Q: Trp18 is the most distinctive residue of this target site: a broad aromatic side chain on a helix, with room for a binder to cover it. The target is a helix-turn-helix transcriptional regulator from Tistrella, and the binder is a nanobody. Residues are counted sequentially along each chain.
Target sequence: MIDYSGVDRLVGQRIRAWRQASGLTQAELGDRVGVTFQQIQKYERGHNRVSVSRLFGIAHALGVSPLTFMDGVDVAIPGEPGVTDRLTWSSDPEVVCLVEACGRLPRHLRRGMVKVMTDMVDAVTMAAPLGAHHR
Starting nanobody: QVQLQESGGGLVQAGGSLRLSCVASGRISDDNMMVWFRQAPGKERKFVAAILYGSTKYAESVKGRFTISRDNAKNTVHLQMNSLKPEDTAVYYCHSRDTVREPSYWGKGTQVTVSS

The two are predicted to dock like this:
């Protein structure tokens, strides 16, 4: 049995964060979206589900991509062997795209990209202070 | 309790660049929305840029010239400021909001002065 209530709470928290960064009250956001401030409050607290269409309206009113409400959300898929949070990056379309692009590079450029990425991984895993620099 | 320290401000000629850094004393993660504000003399603080996970938002006046980025391993947020104008002269403040628990913190500010 999957419990998605944490997703509603996460989305709500992100709505609130972007609204506050934008300097809007709940009433002002509600006016832009066409709902009451109480409805905005319930969305932000995760008490009401936000439909996809409403989420697009909220994103438009806040001047952000609707994808910001789903960044970094992990949802376990029942019955999938070996699916864990630590493996989300290996299933990430951006990672897959990077691997395919790398395979098409001339060998000397591919080696350069591998070194950059390997150096970044080493820095992160060695617990030494080092900024992740390239994307 | 998180404390924020800005650095990298200074005097620069118009058209120049500066890179501001904001270091947090406590752990920050992708769940922390990091925001840069600025305050010109006699004016209210104004939004400059924000980042939450991979999503960013910029004030219209800085779009295309400023880039916000974060390095969670170093508990640091950066604001790369290119093509600086005299109108960008202000004290720049780093702000952190924990989107899960809702506490927020302000840094002390760093002065940026852009001369003609």
């Amino acid at each position: 049995m999957i419990d998605y209530s944490g997703v509603d709470r996460l989305v709500g928290q992100r709505i609130r964060a972007w609204r506050q960064a934008s300097g809007l009250t709940q009433a002002e956001l509600g006016d832009r979206v066409g709902v009451t401030f109480q409805q905005i409050q319930k969305y932000e607290r995760g008490h009401n589900r936000v439909s996809v269409s409403r989420l697009f309206g909220i994103a438009h009113a806040l001047g952000v991509s609707p994808l910001t409400f789903m960044d970094g959300v992990d949802v376990a898929i029942p019955g999938e062997p070996g699916v864990t949070d630590r493996l989300t990056w290996s299933s990430d379309p951006e990672v897959v795209c990077l691997v395919e692009a790398c395979g098409r590079l001339p060998r000397h450029l591919r080696r350069g990209m591998v070194k950059v990425m390997t150096d970044m991984v080493d820095a992160v895993t060695m617990a030494a202070p080092l900024g992740a620099h390239h994307r | 309790q998180v404390q924020l320290q800005e650095s990298g401000g200074g005097l620069v000629q118009a058209g120049g660049s500066l890179r501001l850094s904001c270091v947090a004393s406590g752990r920050i993660s992708d769940d922390n929305m990091m925001v840069w504000f600025r305050q010109a003399p006699g004016k209210e603080r104004k939004f400059v840029a924000a980042i939450l996970y991979g999503s960013t938002k910029y004030a219209e006046s800085v779009k295309g010239r400023f880039t916000i980025s974060r390095d969670n391993a170093k508990n640091t947020v950066h604001l790369q400021m290119n093509s600086l104008k005299p109108e960008d002269t202000a004290v720049y403040y780093c702000h952190s909001r924990d989107t899960v628990r809702e506490p927020s913190y302000w840094g002390k500010g760093t002065q940026v002065t852009v001369s003609s």
What does the nanobody do around Trp18 at the outset?

A: Every structure and every outcome here is computed, not measured. In the starting model, nanobody residues Met33, Ala50, Leu52 and Lys57 all pack against target Trp18. Around that center, Tyr53 and Ser55 in CDR2 reach target Asp71, while Arg97, Thr99 and Glu102 in CDR3 meet the target helix at Ala17, Gln20 and Arg16.

Q: Take S55F/K57Y/R97K first, two replacements in CDR2 and one in CDR3. What do the old residues touch, and how does the design fare?

A: Ser55 hydrogen-bonds to target Thr68 and Asp71. Lys57 lies along Trp18 and Val64, and its side chain hydrogen-bonds to Ser22 and to the backbone of Leu62. Arg97 rests on Ala17 and hydrogen-bonds to Gln20. The design scores far below the parent, which stays as it was. The model settles on no reliable pose, so there are no new contacts to read. Losing the long, charged Lys57 may be part of the reason, but the three changes can't be separated.

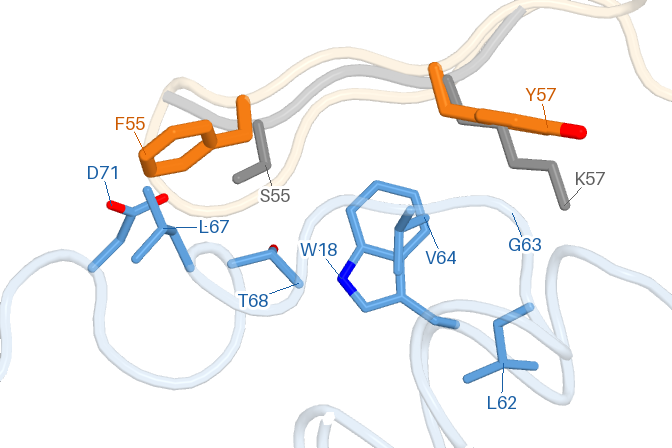
S55F and K57Y laid onto the earlier design's pose, near target Trp18, Leu62, Thr68 and Asp71 (old side chains gray, new ones orange, target residues blue). In every panel, a dashed line is a polar contact in that particular model; some don't hold up in repeat predictions, and the text doesn't count them.

Q: What about T99V/V100P, side by side in CDR3?

A: Thr99 packs against target Ala17, and Val100 only grazes Gln13. This design scores above the parent and replaces it. Val99 now covers Gln13 and Arg14 as well as Ala17, while Pro100 still makes only slight contact with Gln13. A plausible reason is that Val, being less polar than Thr, suits the surface of Ala17 better. Pro100 may also contribute in ways the contacts don't show.

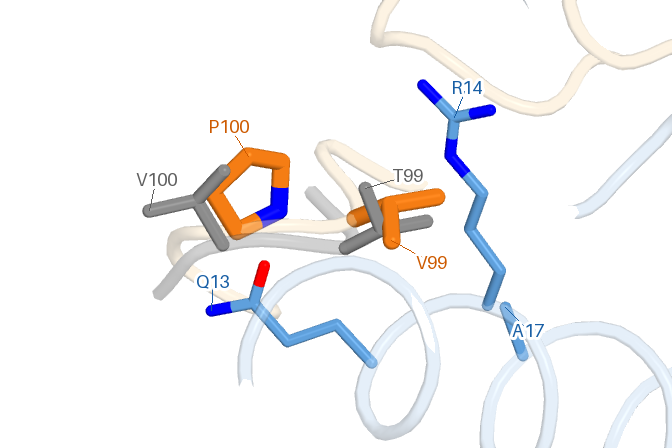
T99V and V100P beside target Gln13, Arg14 and Ala17.

Q: With Val99 and Pro100 carried forward, consider Y53S/S55Y/T56P, three neighbors in CDR2. It removes one Tyr and adds another two positions along.

A: Tyr53 packs against target Arg14, Asp71 and Gly72. Ser55 has its hydrogen bonds to Thr68 and Asp71, and Thr56 lies at the edge of Trp18 and Val64. The combination is predicted to be neutral, and the parent is kept. Ser53 loses most of its contact, but Tyr55 packs against Leu67, Thr68 and Asp71, and the backbone of Leu52 gains a hydrogen bond to Thr68. The likely reading is a trade: aromatic surface lost at 53 is regained at 55.

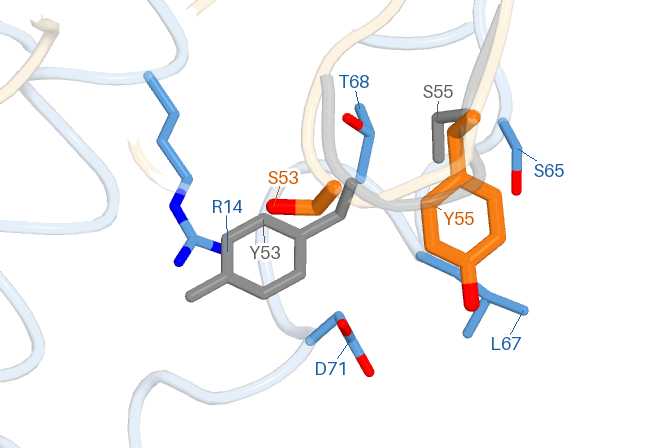
Y53S and S55Y, with the old binder laid onto the new pose, near target Arg14, Leu67, Thr68 and Asp71.

Q: Next is I51V/Y53L/K57S, also in CDR2. Ile51 and Val are close relatives, so the larger changes are at 53 and 57. What follows?

A: Ile51 makes only marginal contact with target Trp18. Tyr53 covers Arg14, Asp71 and Gly72, and Lys57 combines packing on Trp18 and Val64 with hydrogen bonds to Ser22 and the Leu62 backbone. Predicted binding is greatly reduced, and the parent stands. No dependable pose emerges. Ser57 is too short to replace Lys57's reach, which may explain much of the drop, though Y53L could share the blame.

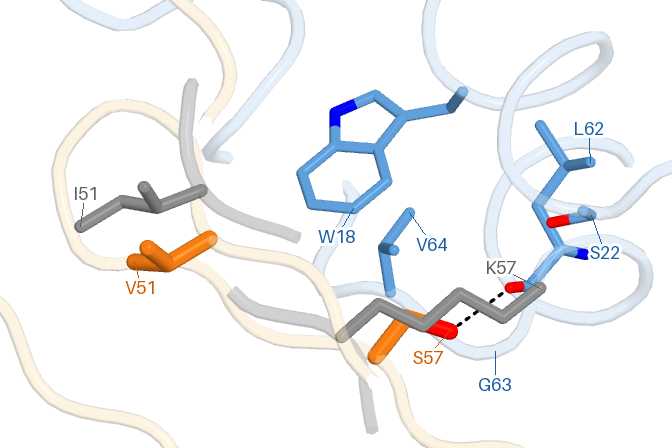
I51V and K57S near target Trp18, Ser22, Leu62 and Val64.

Q: A50M/V99L/E102D enlarges two nonpolar side chains and shortens an acidic one. Does the site have room?

A: Ala50 sits against target Trp18, Val99 covers Gln13, Arg14 and Ala17, and Glu102 is just within reach of Arg16. The design is expected to be a much weaker binder, so the parent is unchanged. Again the model offers no trustworthy placement. Extra bulk at 50 or 99 may crowd a close-fitting surface, but nothing here shows which replacement matters most.

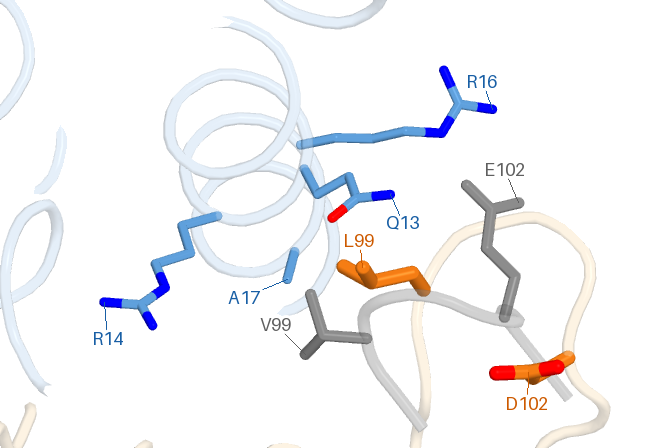
V99L and E102D laid onto the earlier design's pose, near target Gln13, Arg14, Arg16 and Ala17.

Q: A50F/G54K/P100H puts an aromatic ring near Trp18 and a positive charge near Asp71. Both sound attractive on paper.

A: In the parent, Ala50 packs against target Trp18, Gly54 lies at the fringe of Asp71, and Pro100 skims Gln13. The combination is predicted to be strongly deleterious, and the parent remains. The prediction gives no clear pose, so neither hoped-for contact can be confirmed. Phe is far larger than Ala, and lack of space at 50 is a reasonable suspicion, no more than that.

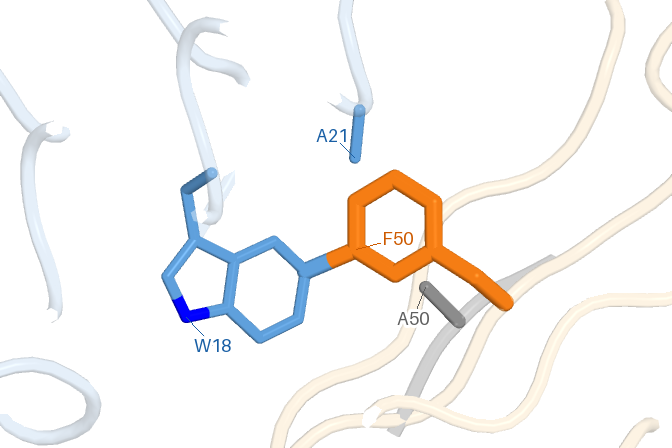
A50F near target Trp18 and Ala21.

Q: Y53L/R97L places Leu in both CDR2 and CDR3. What is given up?

A: Tyr53 gives up its aromatic packing on target Arg14, Asp71 and Gly72. Arg97 packs on Ala17 and hydrogen-bonds to Gln20, though it also sits near the like-charged Arg16. The design scores far below the parent, which is retained. With no well-defined pose, the contacts don't explain the result. One possibility is that Leu can't replace the polar interactions that both old residues make.

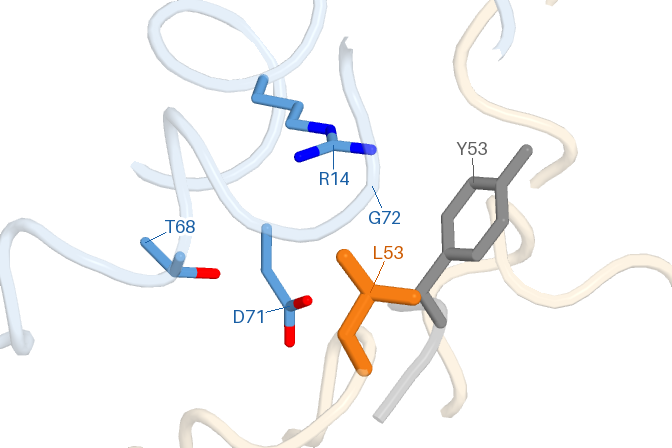
Y53L near target Arg14, Thr68, Asp71 and Gly72.

Q: Now L52W/S55Y/R97I: two aromatic residues in CDR2 and a branched nonpolar one in CDR3, with Tyr53 left alone.

A: Leu52 packs against target Arg14 and Trp18, Ser55 hydrogen-bonds to Thr68 and Asp71, and Arg97 has the contacts just described. Predicted binding is improved, and this design becomes the parent. The nanobody shifts on the target. Trp52 adds Thr68 to its contacts, Tyr55 spans Trp18, Leu67, Thr68 and Asp71 with a hydrogen bond to Asp71, and Ile97 packs on Ala17, Gln20 and Ala21. Val35 and Phe37 now reach Ala21, and Phe37 also meets Gly23, while Ala50 leaves Trp18 and Tyr53 leaves Arg14 and Asp71. The gain probably reflects the larger aromatic and nonpolar surface, shared among the three changes.

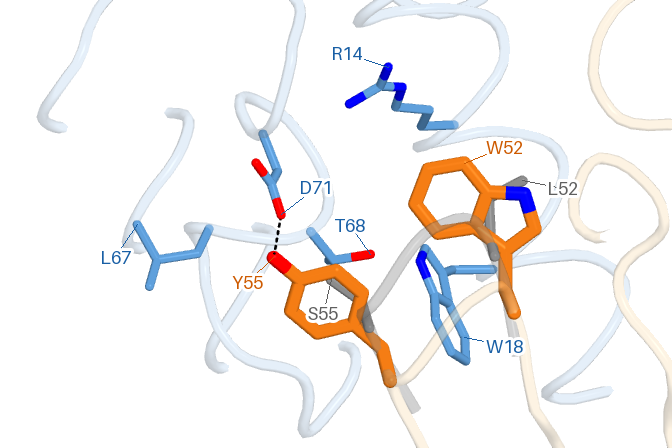
L52W and S55Y near target Arg14, Trp18, Leu67, Thr68 and Asp71.

Q: From that parent, G54S/E102S/S104Q gives up an acidic residue facing Arg16. What happens?

A: Glu102 packs against target Arg16 and forms a salt bridge with it, while Gly54 and Ser104 have no lasting contact. The design scores above the parent and takes its place. Ser102 keeps a hydrogen bond to Arg16, Gln104 comes to the edge of Gln20, and Ser54 remains out of contact. The contacts don't explain why losing a salt bridge should accompany a gain, and the three replacements can't be told apart.

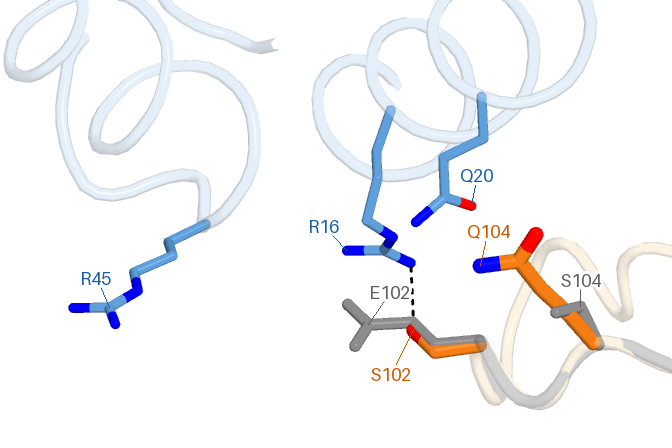
E102S and S104Q near target Arg16 and Gln20.

Q: V35P/Y53K/D98I offers Asp71 a positive partner again, this time from position 53. Does it help?

A: Val35 packs against target Ala21, while Tyr53 and Asp98 have no steady contact in this pose. Predicted binding is reduced, and the parent is kept. Lys53 does form a salt bridge with Asp71, and Pro35 still rests on Ala21. Phe37 gains Ser22, Trp52 gains Asp71 and Pro100 packs on Gln13. But Val99 loses Gln13, Arg14 and Ala17 altogether, and that lost nonpolar packing may outweigh the new charge pair.

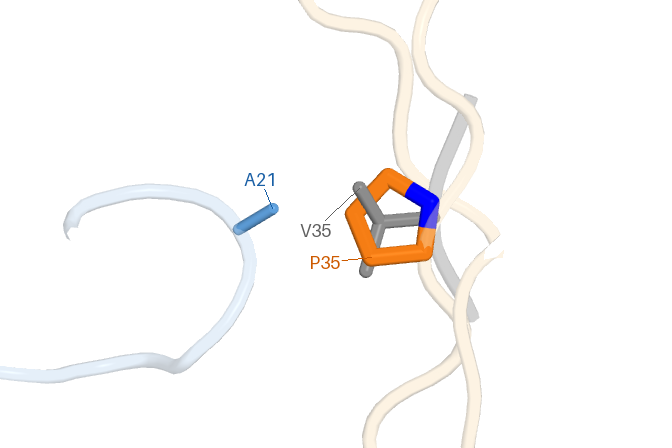
V35P near target Ala21.

Q: Y55F/I97T/S102T looks gentle: one hydroxyl removed, one nonpolar side chain made polar, one methyl added.

A: Tyr55 packs across target Trp18, Leu67, Thr68 and Asp71 and hydrogen-bonds to Asp71. Ile97 covers Ala17, Gln20 and Ala21, and Ser102 hydrogen-bonds to Arg16. The design is nevertheless predicted to be far weaker, and the parent stays. Phe55 keeps all the packing but not the hydrogen bond, Thr102 packs on Arg16 without one, and Thr97 has no steady contact left. Phe37 also loses Gly23. The more polar Thr at 97 is a likely contributor, alongside the missing hydroxyl at 55.

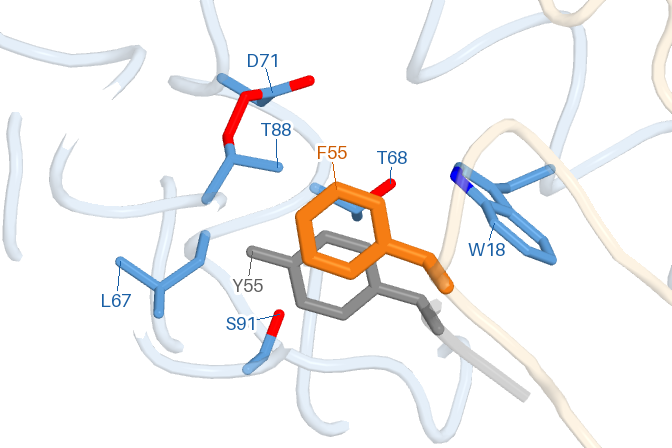
Y55F near target Trp18, Leu67, Thr68 and Asp71.

Q: Y55S/P100R/S102E restores the starting residues at 55 and 102 and puts Arg at 100. Could the original pair still work in this parent?

A: Besides Tyr55's broad contact and Ser102's hydrogen bond, the parent has a hydrogen bond from the backbone of Pro100 to target Gln13. The outcome falls well below the parent, which is unchanged. The model finds no convincing pose. Ser55 lacks the aromatic surface that Tyr55 spreads over the site, a probable factor, but Arg100 and Glu102 may matter too.

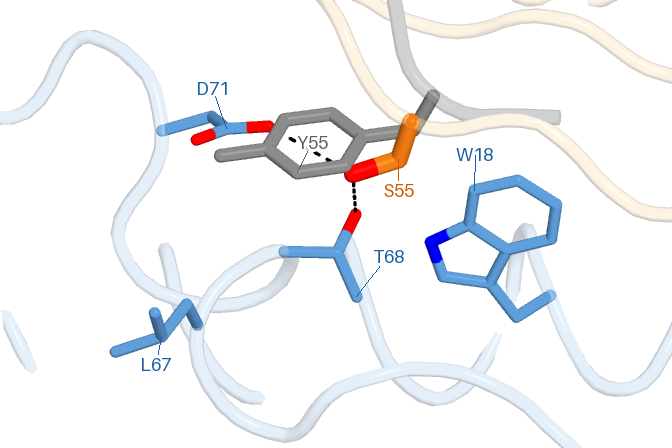
Y55S near target Trp18, Leu67, Thr68 and Asp71.

Q: W52F/Y55R/I97K keeps an aromatic residue at 52 and adds two positive charges. One of them could pair with Asp71.

A: Trp52 packs against target Arg14, Trp18 and Thr68, with Tyr55 and Ile97 as before. This design scores below the parent, so it isn't carried forward. Arg55 does form the salt bridge with Asp71 and still packs on Leu67 and Thr68, but it leaves Trp18. Phe52 loses Thr68, and Lys97 hydrogen-bonds to Gln20 while sitting near Arg16. The pose shifts: Ala50 regains Trp18 and Tyr53 regains Asp71 and Gly72, while Val35, Phe37 and Phe47 lose contacts around Ala21 to Gly23. Placing Lys97 near another positive charge, where Ile97 had nonpolar packing, is one likely cost.

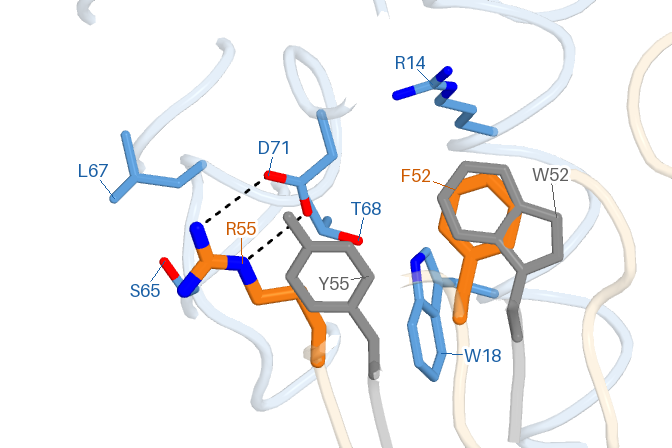
W52F and Y55R near target Arg14, Trp18, Leu67, Thr68 and Asp71.

Q: Then M33L/I97E reverses the charge at 97, so it could attract Arg16 instead of repelling it.

A: Met33 packs on target Ala17 and Trp18, and Ile97 on Ala17, Gln20 and Ala21. The result is strongly deleterious by prediction, and the parent holds. Glu97 does pair with Arg16, and Leu33 keeps both of Met33's contacts. Ala50 gains Trp18 and Gln104 a hydrogen bond to Gln20, but Phe37 loses Gly23, Phe47 loses Ser22 and Tyr55 loses Trp18. It seems that a charge pair at 97 doesn't make up for Ile97's nonpolar contact.

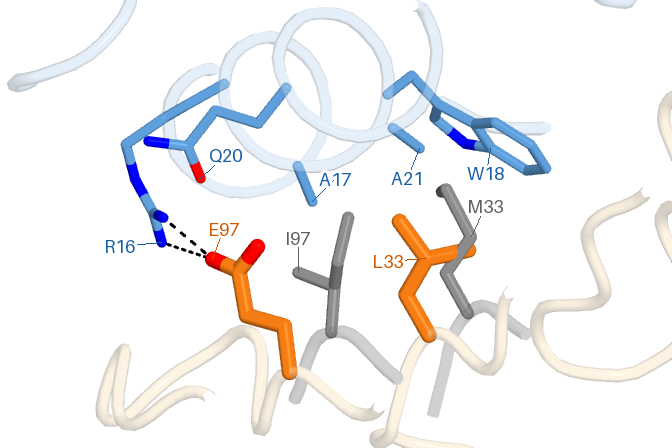
M33L and I97E near target Arg16, Ala17, Trp18, Gln20 and Ala21.

Q: And Y55L/P100T/S102D, with Leu in place of Tyr and an acid facing Arg16?

A: Tyr55, the Pro100 backbone and Ser102 start with the contacts already described. Predicted binding drops sharply, and the parent is retained. Asp102 gains a salt bridge with target Arg16, and the backbone of Thr100 keeps the hydrogen bond to Gln13. Leu55, however, touches only Thr68, and Trp52 loses Thr68. The most likely reason is that Leu has neither the aromatic ring nor the hydroxyl of Tyr.

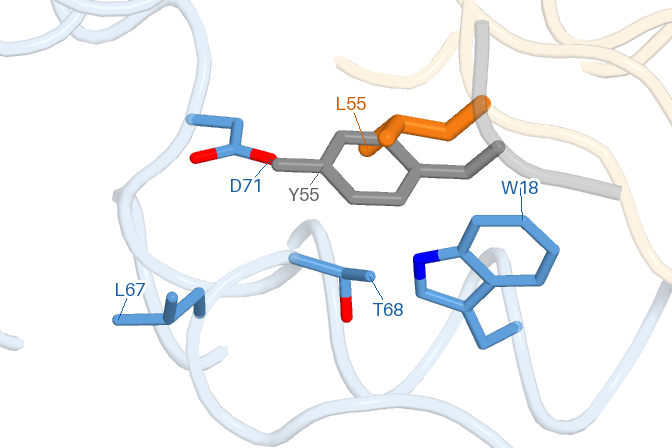
Y55L near target Trp18, Leu67, Thr68 and Asp71.

Q: Which design stands at the end?

A: The best is the one that took in G54S/E102S/S104Q, on top of L52W/S55Y/R97I and T99V/V100P. It scores far above the starting nanobody, with a confidently predicted interface.
Final nanobody: QVQLQESGGGLVQAGGSLRLSCVASGRISDDNMMVWFRQAPGKERKFVAAIWYSYTKYAESVKGRFTISRDNAKNTVHLQMNSLKPEDTAVYYCHSIDVPRSPQYWGKGTQVTVSS

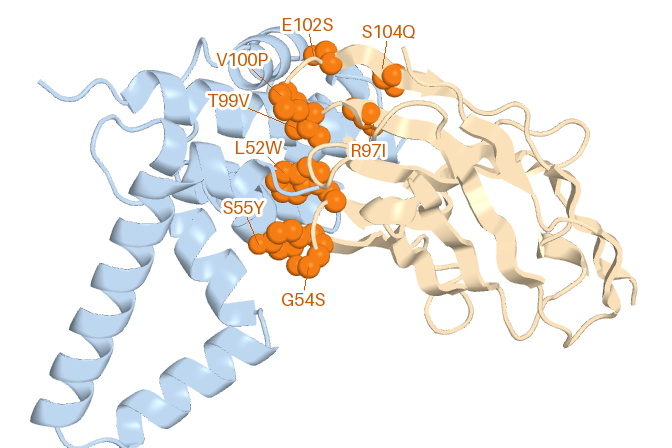
The whole final complex, target pale blue and nanobody pale orange, with the side chains that differ from the start as orange spheres.

Q: So what does this target want from a binder?

A: The predictions favor broad aromatic and nonpolar cover over Trp18 and its helix, backed by a few well-placed hydrogen bonds. The replacements were always tested in groups, so each lesson is a tendency, not proof.

In CDR2, position 55 favors Tyr, which pairs an aromatic ring with a hydrogen bond to Asp71. Phe, Ser, Arg and Leu each appear there in designs that fall below the Tyr55 parent. Position 52 favors Trp over Leu or Phe. Lys57 is best kept, since it reaches Ser22 and the Leu62 backbone, and both designs that replace it do far worse. Position 50 is best left small.

In CDR3, position 97 favors Ile against Ala17, Gln20 and Ala21. Thr, Lys and Glu all accompany losses there, and so does Leu in an earlier parent, so being nonpolar may not be enough. Val99 suits Gln13, Arg14 and Ala17, and the larger Leu is a risk. Pro100 and Ser102 are the favored choices beside Gln13 and Arg16, though their own shares are unclear.

The main thing to avoid is trading this packing for charge. New salt bridges to Asp71 or Arg16 appear in several designs that score below their parents, so a charge pair is no substitute for good cover of the surface.